# Fitting a small sheet to molybdopterin synthase

On the catalytic subunit of bacterial molybdopterin synthase, a tyrosine, a methionine and two tryptophans form a patch of surface bordered by charged side chains. The 73-residue minibinder followed here covers that patch with four strands. Every structure and binding outcome below is computed, not measured.

Target sequence: MYLTKEKINLDEILRGFDFGSGKNGSVIIFTGIVRGDEVKSGEFVESIFYDAYEQMAEREIEKIKNEARSKFPIDGILIRHRIGNVGVGEISFVVVVSSAHREEGFRAIQFIIDEVKSKVPIWKKEILSNGKTIWR

Starting binder: DEEALVELDLEELRYENDKGGEIFARAIKDGDGILYRIAYLVEDDGKVTLRQAVVESKDEARKAVAEAIKEIN

In silico complex, binder last:
Amino acid sequence: MYLTKEKINLDEILRGFDFGSGKNGSVIIFTGIVRGDEVKSGEFVESIFYDAYEQMAEREIEKIKNEARSKFPIDGILIRHRIGNVGVGEISFVVVVSSAHREEGFRAIQFIIDEVKSKVPIWKKEILSNGKTIWR
Amino acid sequence: DEEALVELDLEELRYENDKGGEIFARAIKDGDGILYRIAYLVEDDGKVTLRQAVVESKDEARKAVAEAIKEIN
């Protein structure tokens, strides 16, 4: 499953990648982290609530992963996105790609991120320090 | 066909055509009010993207679903 309500632990994620076969010379990690931006004077983001159409989101991420594997000569792919409430400083989105060389890894991870942001039904609601909320 | 498919309730609507196209609609809370979000994938010039509509009433939501059905069929 690509969507999770649980905190993302990078150590656990990286333990699942194949470093030992000798085939991979690159692992590239992207993390989206919730920032505590000031929206207006004195009003700061404290957390983000991520909503999703879970069945559709899971299916579309699976399609994106399979398309990336078919287009780029890469080995391991991990995609995780949090749903529910995510605090400032926490990871909301992670993509990891392993490959023999870095160039195909960079191309693949950019493709995955762009496709997730354009196709996957995940939305965020900012929760502000004064209790107000804004759908983005 | 259109009348049978535009009925929305407050939980969740899922429509699927015989080509695998899907439309989702759901009521969402927005402060003290309720909004309705409709989402579906569309193909335009060979590129697939997520399209959505957010509306403030069930009647508008039913209309948005009907338009989405026309678009994916």

At the start, the binder's second strand forms salt bridges from Glu22 to target Arg59 and from Arg26 to target Asp51. Its third strand crosses target Tyr53, Met56 and Trp123, and its fourth makes a backbone hydrogen bond from Leu50 to target Ser118. All mutations are in the binder, and each variant is compared with its parent, the best design so far.

## The third strand and its neighbours

Arg37Gln + Ile38Trp + Leu41Tyr makes the design more likely to bind, by the model. Tyr41 keeps the leucine's contacts with target Met56, Glu60 and Lys119 and adds a hydrogen bond to the Lys119 backbone, plausibly a good use of a ring with a polar tip. Gln37 replaces the salt bridge to target Asp51 with a hydrogen bond and stays against target Trp123, which Trp38 only brushes.

Elsewhere, binder Asp30 gains a salt bridge to target Lys125 and a hydrogen bond to target Trp135, while binder Gln52 loses its hydrogen bond to Trp123. The credit cannot be divided among the mutations, and all three pass into the new parent.

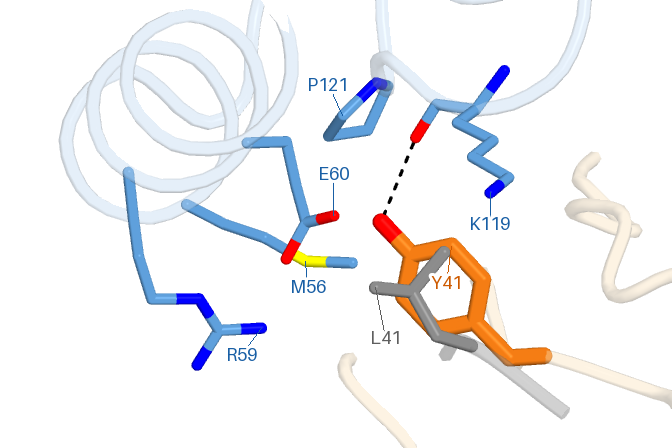
Leu41Tyr beside target Met56, Glu60 and Lys119, with the old side chain gray, the new one orange and target residues blue. Throughout, dashed lines are the polar contacts of just the one model drawn; the description keeps to bonds found in a majority of the models.

With Glu12Ser + Arg26Ile + Ala53His, predicted binding becomes far less likely. The model cannot place this binder reliably, so only the old contacts offer clues. Arg26 pairs with target Asp51, hydrogen bonds to the backbone of target Ala52 and lies against target Tyr53. Isoleucine cannot supply those polar contacts, though the other two mutations may matter as much.

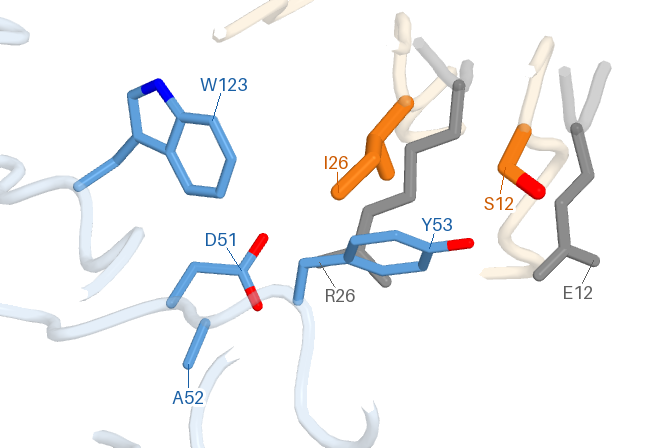
Arg26Ile and Glu12Ser, laid onto the parent's pose, near target Asp51, Ala52, Tyr53 and Trp123.

Ala39Ile + Tyr41Asp + Ala53Arg is also much less likely to bind, by the model, and has no dependable docked position. Aspartate would remove the ring at 41 and bring a negative charge near target Glu60. Isoleucine and arginine might also crowd target Trp123, which the parent meets with small alanines.

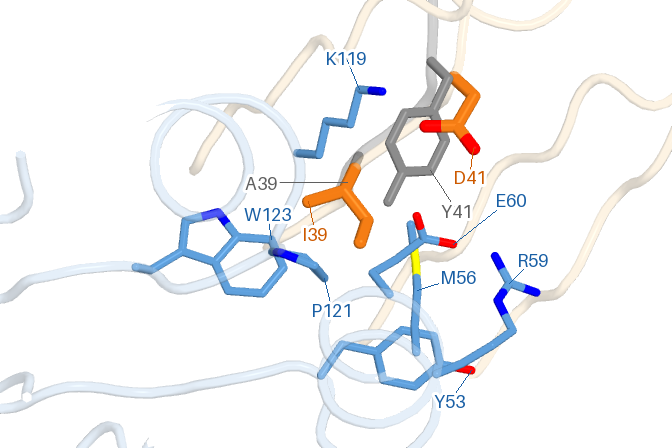
Tyr41Asp and Ala39Ile, overlaid on the parent's pose, with target Met56, Glu60, Lys119 and Trp123.

The model gives Glu22Lys + Tyr41Val + Ala53Lys a far lower chance of binding and leaves its placement uncertain. Reversing the charge at 22 would turn the salt bridge with target Arg59 into a repulsion. Valine lacks the tyrosine's reach and hydroxyl, and binder position 53 again receives a large side chain. Any of these could contribute.

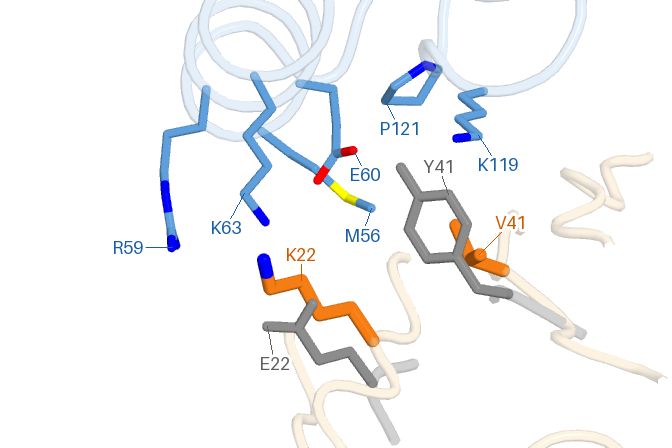
Tyr41Val and Glu22Lys with target Met56, Arg59, Glu60 and Lys119.

Arg14Lys + Gln37Lys + Val54Phe sharply lowers the modelled likelihood of binding, and no trustworthy complex emerges. The first mutation conserves a positive charge near target Arg59. Lys37 could in principle pair with target Asp51 but may fit less well than glutamine, and phenylalanine may be too bulky where Val54 meets target Trp123 and Trp135.

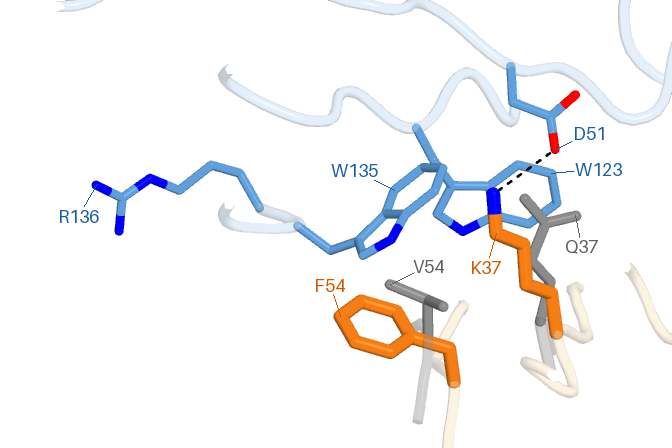
Gln37Lys and Val54Phe near target Asp51, Trp123 and Trp135.

## Around target Tyr53 and along the fourth strand

Glu12Lys alone leaves the design far less likely to bind in the prediction. In the parent, this first-strand glutamate only grazes target Tyr53, yet with lysine the model finds no convincing arrangement. So light a contact does not explain the result, although the charge reversal may play a part.

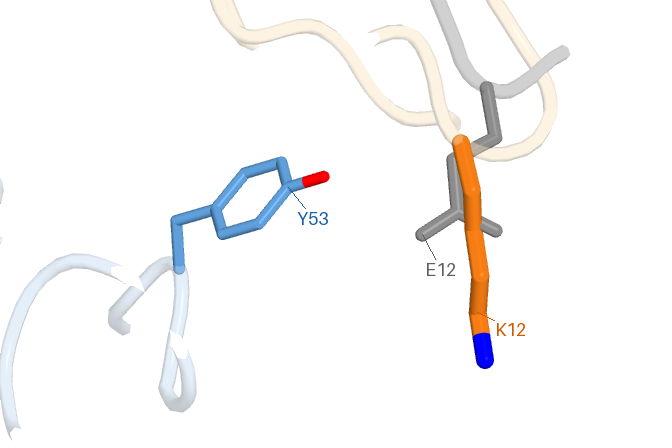
Glu12Lys beside target Tyr53.

Phe24Val + Leu35Val + Ala53Gly is far more likely to bind, by the model. All three residues shrink and keep their partners: Val24 touches target Tyr53 and Met56, Val35 touches target Trp135, and Gly53 retains a backbone hydrogen bond to target Trp123. Binder Glu12 also gains a hydrogen bond to Tyr53. Less bulk may let the sheet settle more comfortably, though no single mutation can be credited. This variant becomes the parent.

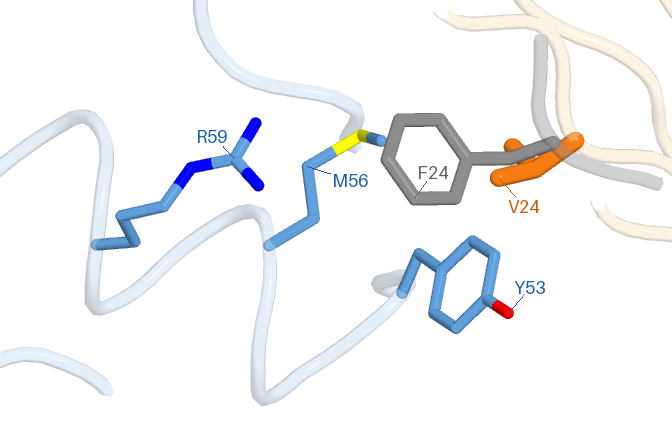
Phe24Val with target Tyr53, Met56 and Arg59.

Thr49Val leaves the computed chance of binding about the same. Either side chain at this fourth-strand position merely skims target Ser118, suggesting that the threonine hydroxyl contributes little. The parent keeps Thr49.

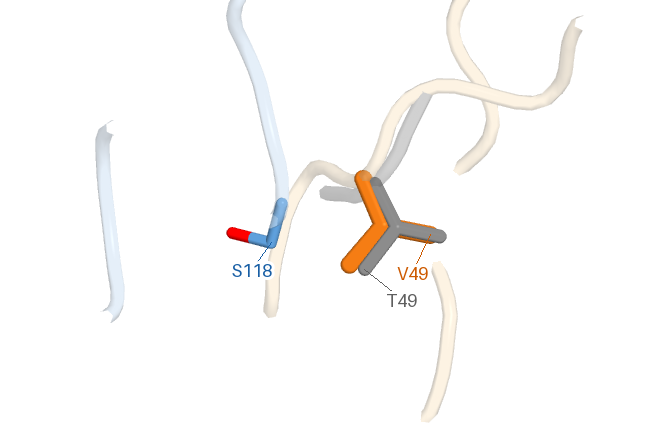
Thr49Val next to target Ser118.

After Glu12Leu, the model considers binding much less likely. Leucine rests against target Tyr53 but cannot make the glutamate's hydrogen bond. Together with the lysine result, this suggests that position 12 needs a hydrogen bond acceptor or a negative charge, and that nonpolar contact is a poor substitute.

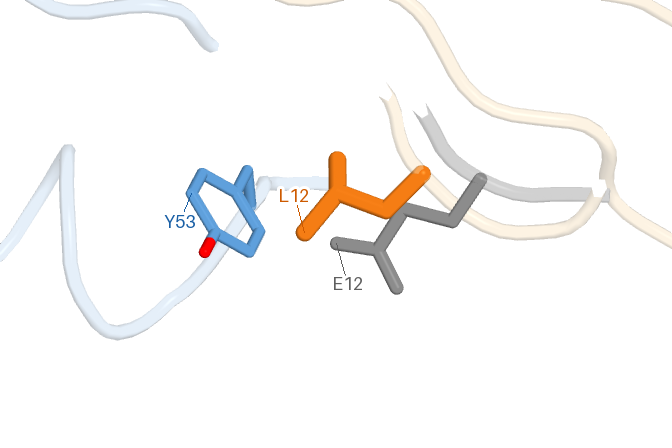
Glu12Leu beside target Tyr53.

## Across target Met56 and the tryptophans

Val24Leu + Ile28Leu + Val35Phe comes out of the model far less likely to bind. Leu28 and Phe35 still meet target Trp135, and Leu24 stays on target Tyr53 while trading target Met56 for Trp123. The fourth strand picks up contacts with target Lys119 and Val120, but binder Glu12 loses its hydrogen bond to Tyr53. Restoring bulk at 24 and 35 may disturb the fit that the valines allow.

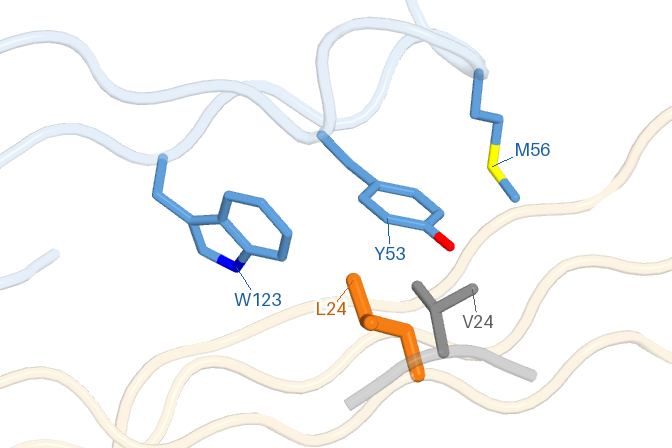
Val24Leu among target Tyr53, Met56 and Trp123.

For Glu12Ala + Arg14Ala + Ala39Val, the predicted chance of binding falls steeply. Removing Arg14 relieves a like-charge encounter with target Arg59, but Ala12 gives up the hydrogen bond to target Tyr53. Val39 now reaches target Met56, which binder Val24 no longer touches. Binder Tyr41 leaves target Lys119 and hydrogen bonds to target Glu60 and Lys63, while binder Glu43 also pairs with Lys63. The new polar contacts apparently do not repay what is lost.

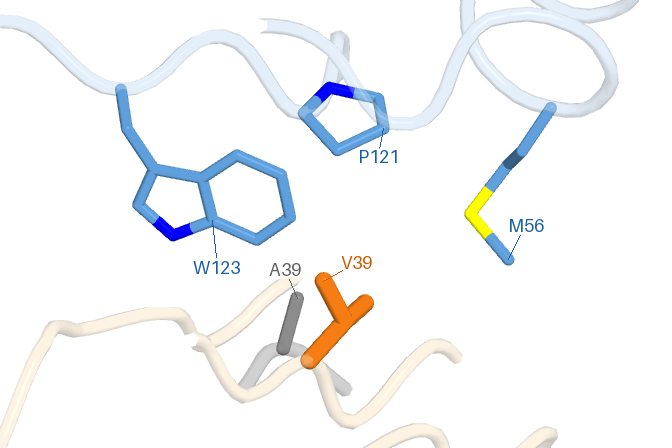
Ala39Val with target Met56, Pro121 and Trp123.

Val54Ile is less likely to bind, according to the model. Valine touches both target Trp123 and Trp135, whereas isoleucine keeps only Trp135. Binder Leu50 gains a contact with target Val120, but even one extra carbon at 54 seems to impair the fit against the two rings.

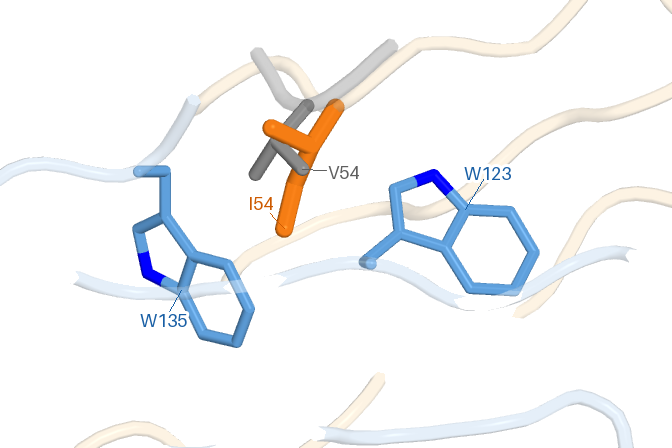
Val54Ile beside target Trp123 and Trp135.

## Outlying positions and the charged rim

Leu10Pro makes binding far less likely in the model. Neither residue at this loop position holds a steady contact with the target, yet the interface rearranges. Binder Glu12 loses its hydrogen bond to target Tyr53 and binder Val24 leaves target Met56, while binder Tyr41 and Glu43 gain polar contacts with target Glu60 and Lys63, respectively. Proline restricts the backbone and may displace the adjoining first strand.

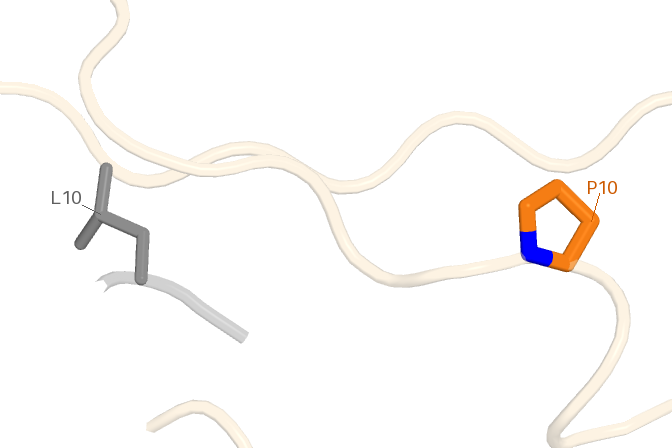
Leu10Pro, with the parent laid onto the variant's pose and no target residue near enough to draw.

The model rates Arg14Lys + Glu22Gly + Gln37Arg much less likely to bind and cannot settle on a position for it. Glycine would forfeit Glu22's salt bridge to target Arg59 and its contact with target Met56, and could loosen the strand. Arg37 pairs with target Asp51 in the starting design, so its return is not clearly to blame.

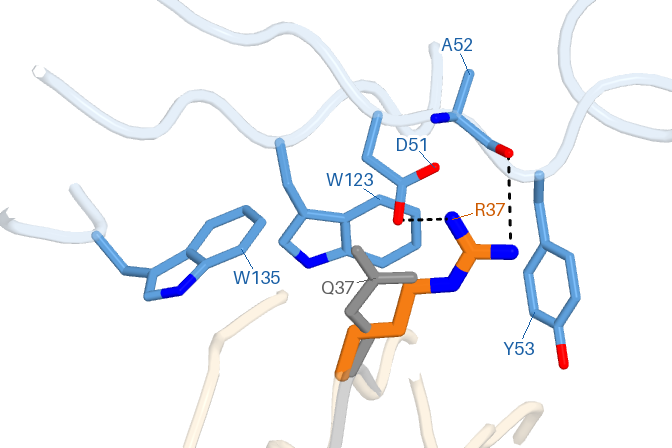
Gln37Arg near target Asp51, Tyr53, Trp123 and Trp135.

With Gly21Leu, the design is more likely to bind, by the model. Neither residue makes lasting contact with the target, and the one new interaction brings binder Glu22 near the like-charged target Glu60, so the contacts do not explain the gain. Leucine generally suits a strand better than glycine and may steady the second strand. Leu21 is carried into the parent.

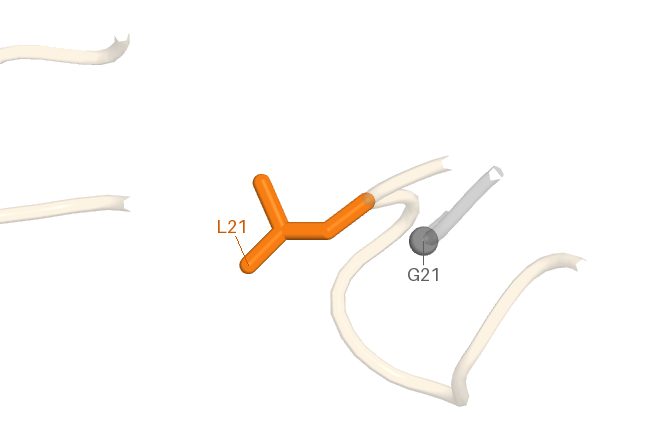
Gly21Leu, with no target residue close enough to be shown.

## Where the third strand meets target Asp51 and Lys119

Gln37Asn + Tyr41Trp + Lys47Glu greatly reduces the predicted likelihood of binding. Asn37 preserves the contacts with target Asp51 and Trp123. Trp41 still hydrogen bonds to the backbone of target Lys119, but its ring exchanges contact with that lysine for target Pro121. Glu47 puts a negative charge near target Glu115, where the old lysine had no steady partner. Repulsion and the altered ring fit are both plausible causes.

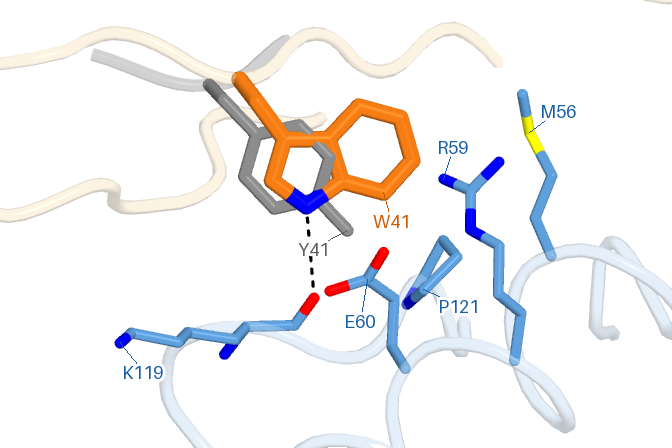
Tyr41Trp with target Met56, Glu60, Lys119 and Pro121.

By the model, Gln37Leu + Thr49Ser + Val54Thr is far less likely to bind. Leu37 touches target Asp51, Trp123 and Trp135 but offers the aspartate no hydrogen bond. The more polar Thr54 loses Trp123, and binder Glu12 no longer lies against target Tyr53. Ser49 remains marginal at target Ser118, so the likelier trouble is a nonpolar group beside a charge and a polar group beside the rings.

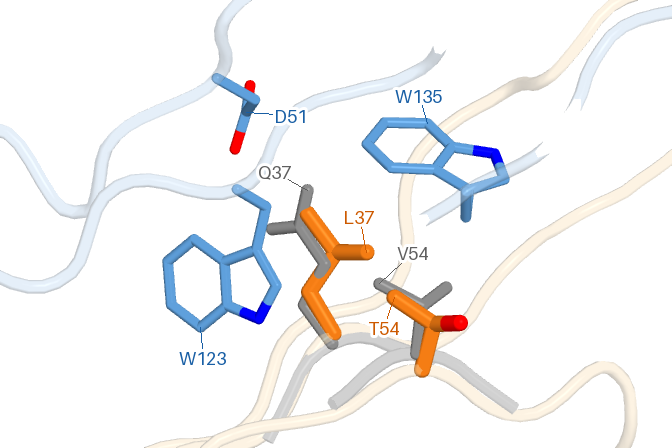
Gln37Leu and Val54Thr with target Asp51, Trp123 and Trp135.

## The whole interface

The best design carries Gly21Leu + Phe24Val + Leu35Val + Arg37Gln + Ile38Trp + Leu41Tyr + Ala53Gly. The model finds it far more likely to bind than the starting design and is confident in its interface.

Final binder: DEEALVELDLEELRYENDKGLEIVARAIKDGDGIVYQWAYYVEDDGKVTLRQGVVESKDEARKAVAEAIKEIN

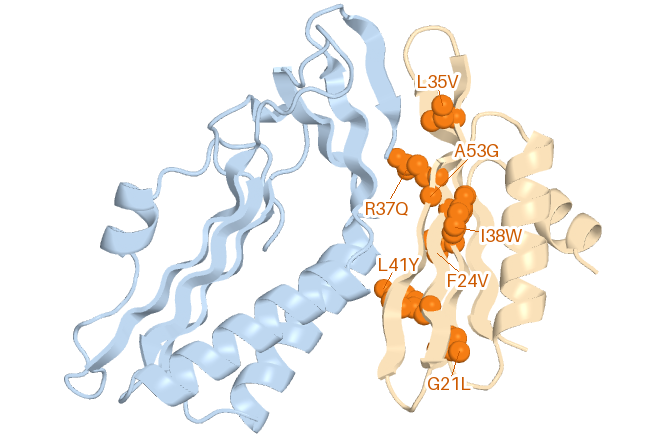
The final complex, with the target pale blue, the binder pale orange and side chains that differ from the start as orange spheres.

The predictions favor compact side chains over this target's large nonpolar ones: binder Val24 on target Tyr53 and Met56, Ala39 on Trp123, Ile28 and Val35 on Trp135, and Val54 touching both tryptophans. Backbone hydrogen bonds secure the sheet, from binder Leu50 to target Ser118 and from binder Trp38 and Gly53 to target Trp123. A ring is accommodated at binder position 41, where tyrosine spans target Met56, Glu60 and Lys119 and bonds to the lysine's backbone.

Around that centre, the model favors matched polar partners. Binder Glu12 at target Tyr53 has the most direct support, from single mutations. The best design also pairs binder Glu22 with target Arg59, binder Arg26 and Gln37 with target Asp51, and binder Asp30 with target Lys125, though none of these is tested alone. Away from the contact surface, leucine is preferred to glycine at 21.

The predictions argue against lysine or leucine at 12, isoleucine at 54 and proline at 10. More tentatively, since those mutations come in groups, they favor avoiding extra bulk at 24, 35, 39 and 53, keeping the salt bridges intact, and leaving Gln37 and Tyr41 in place.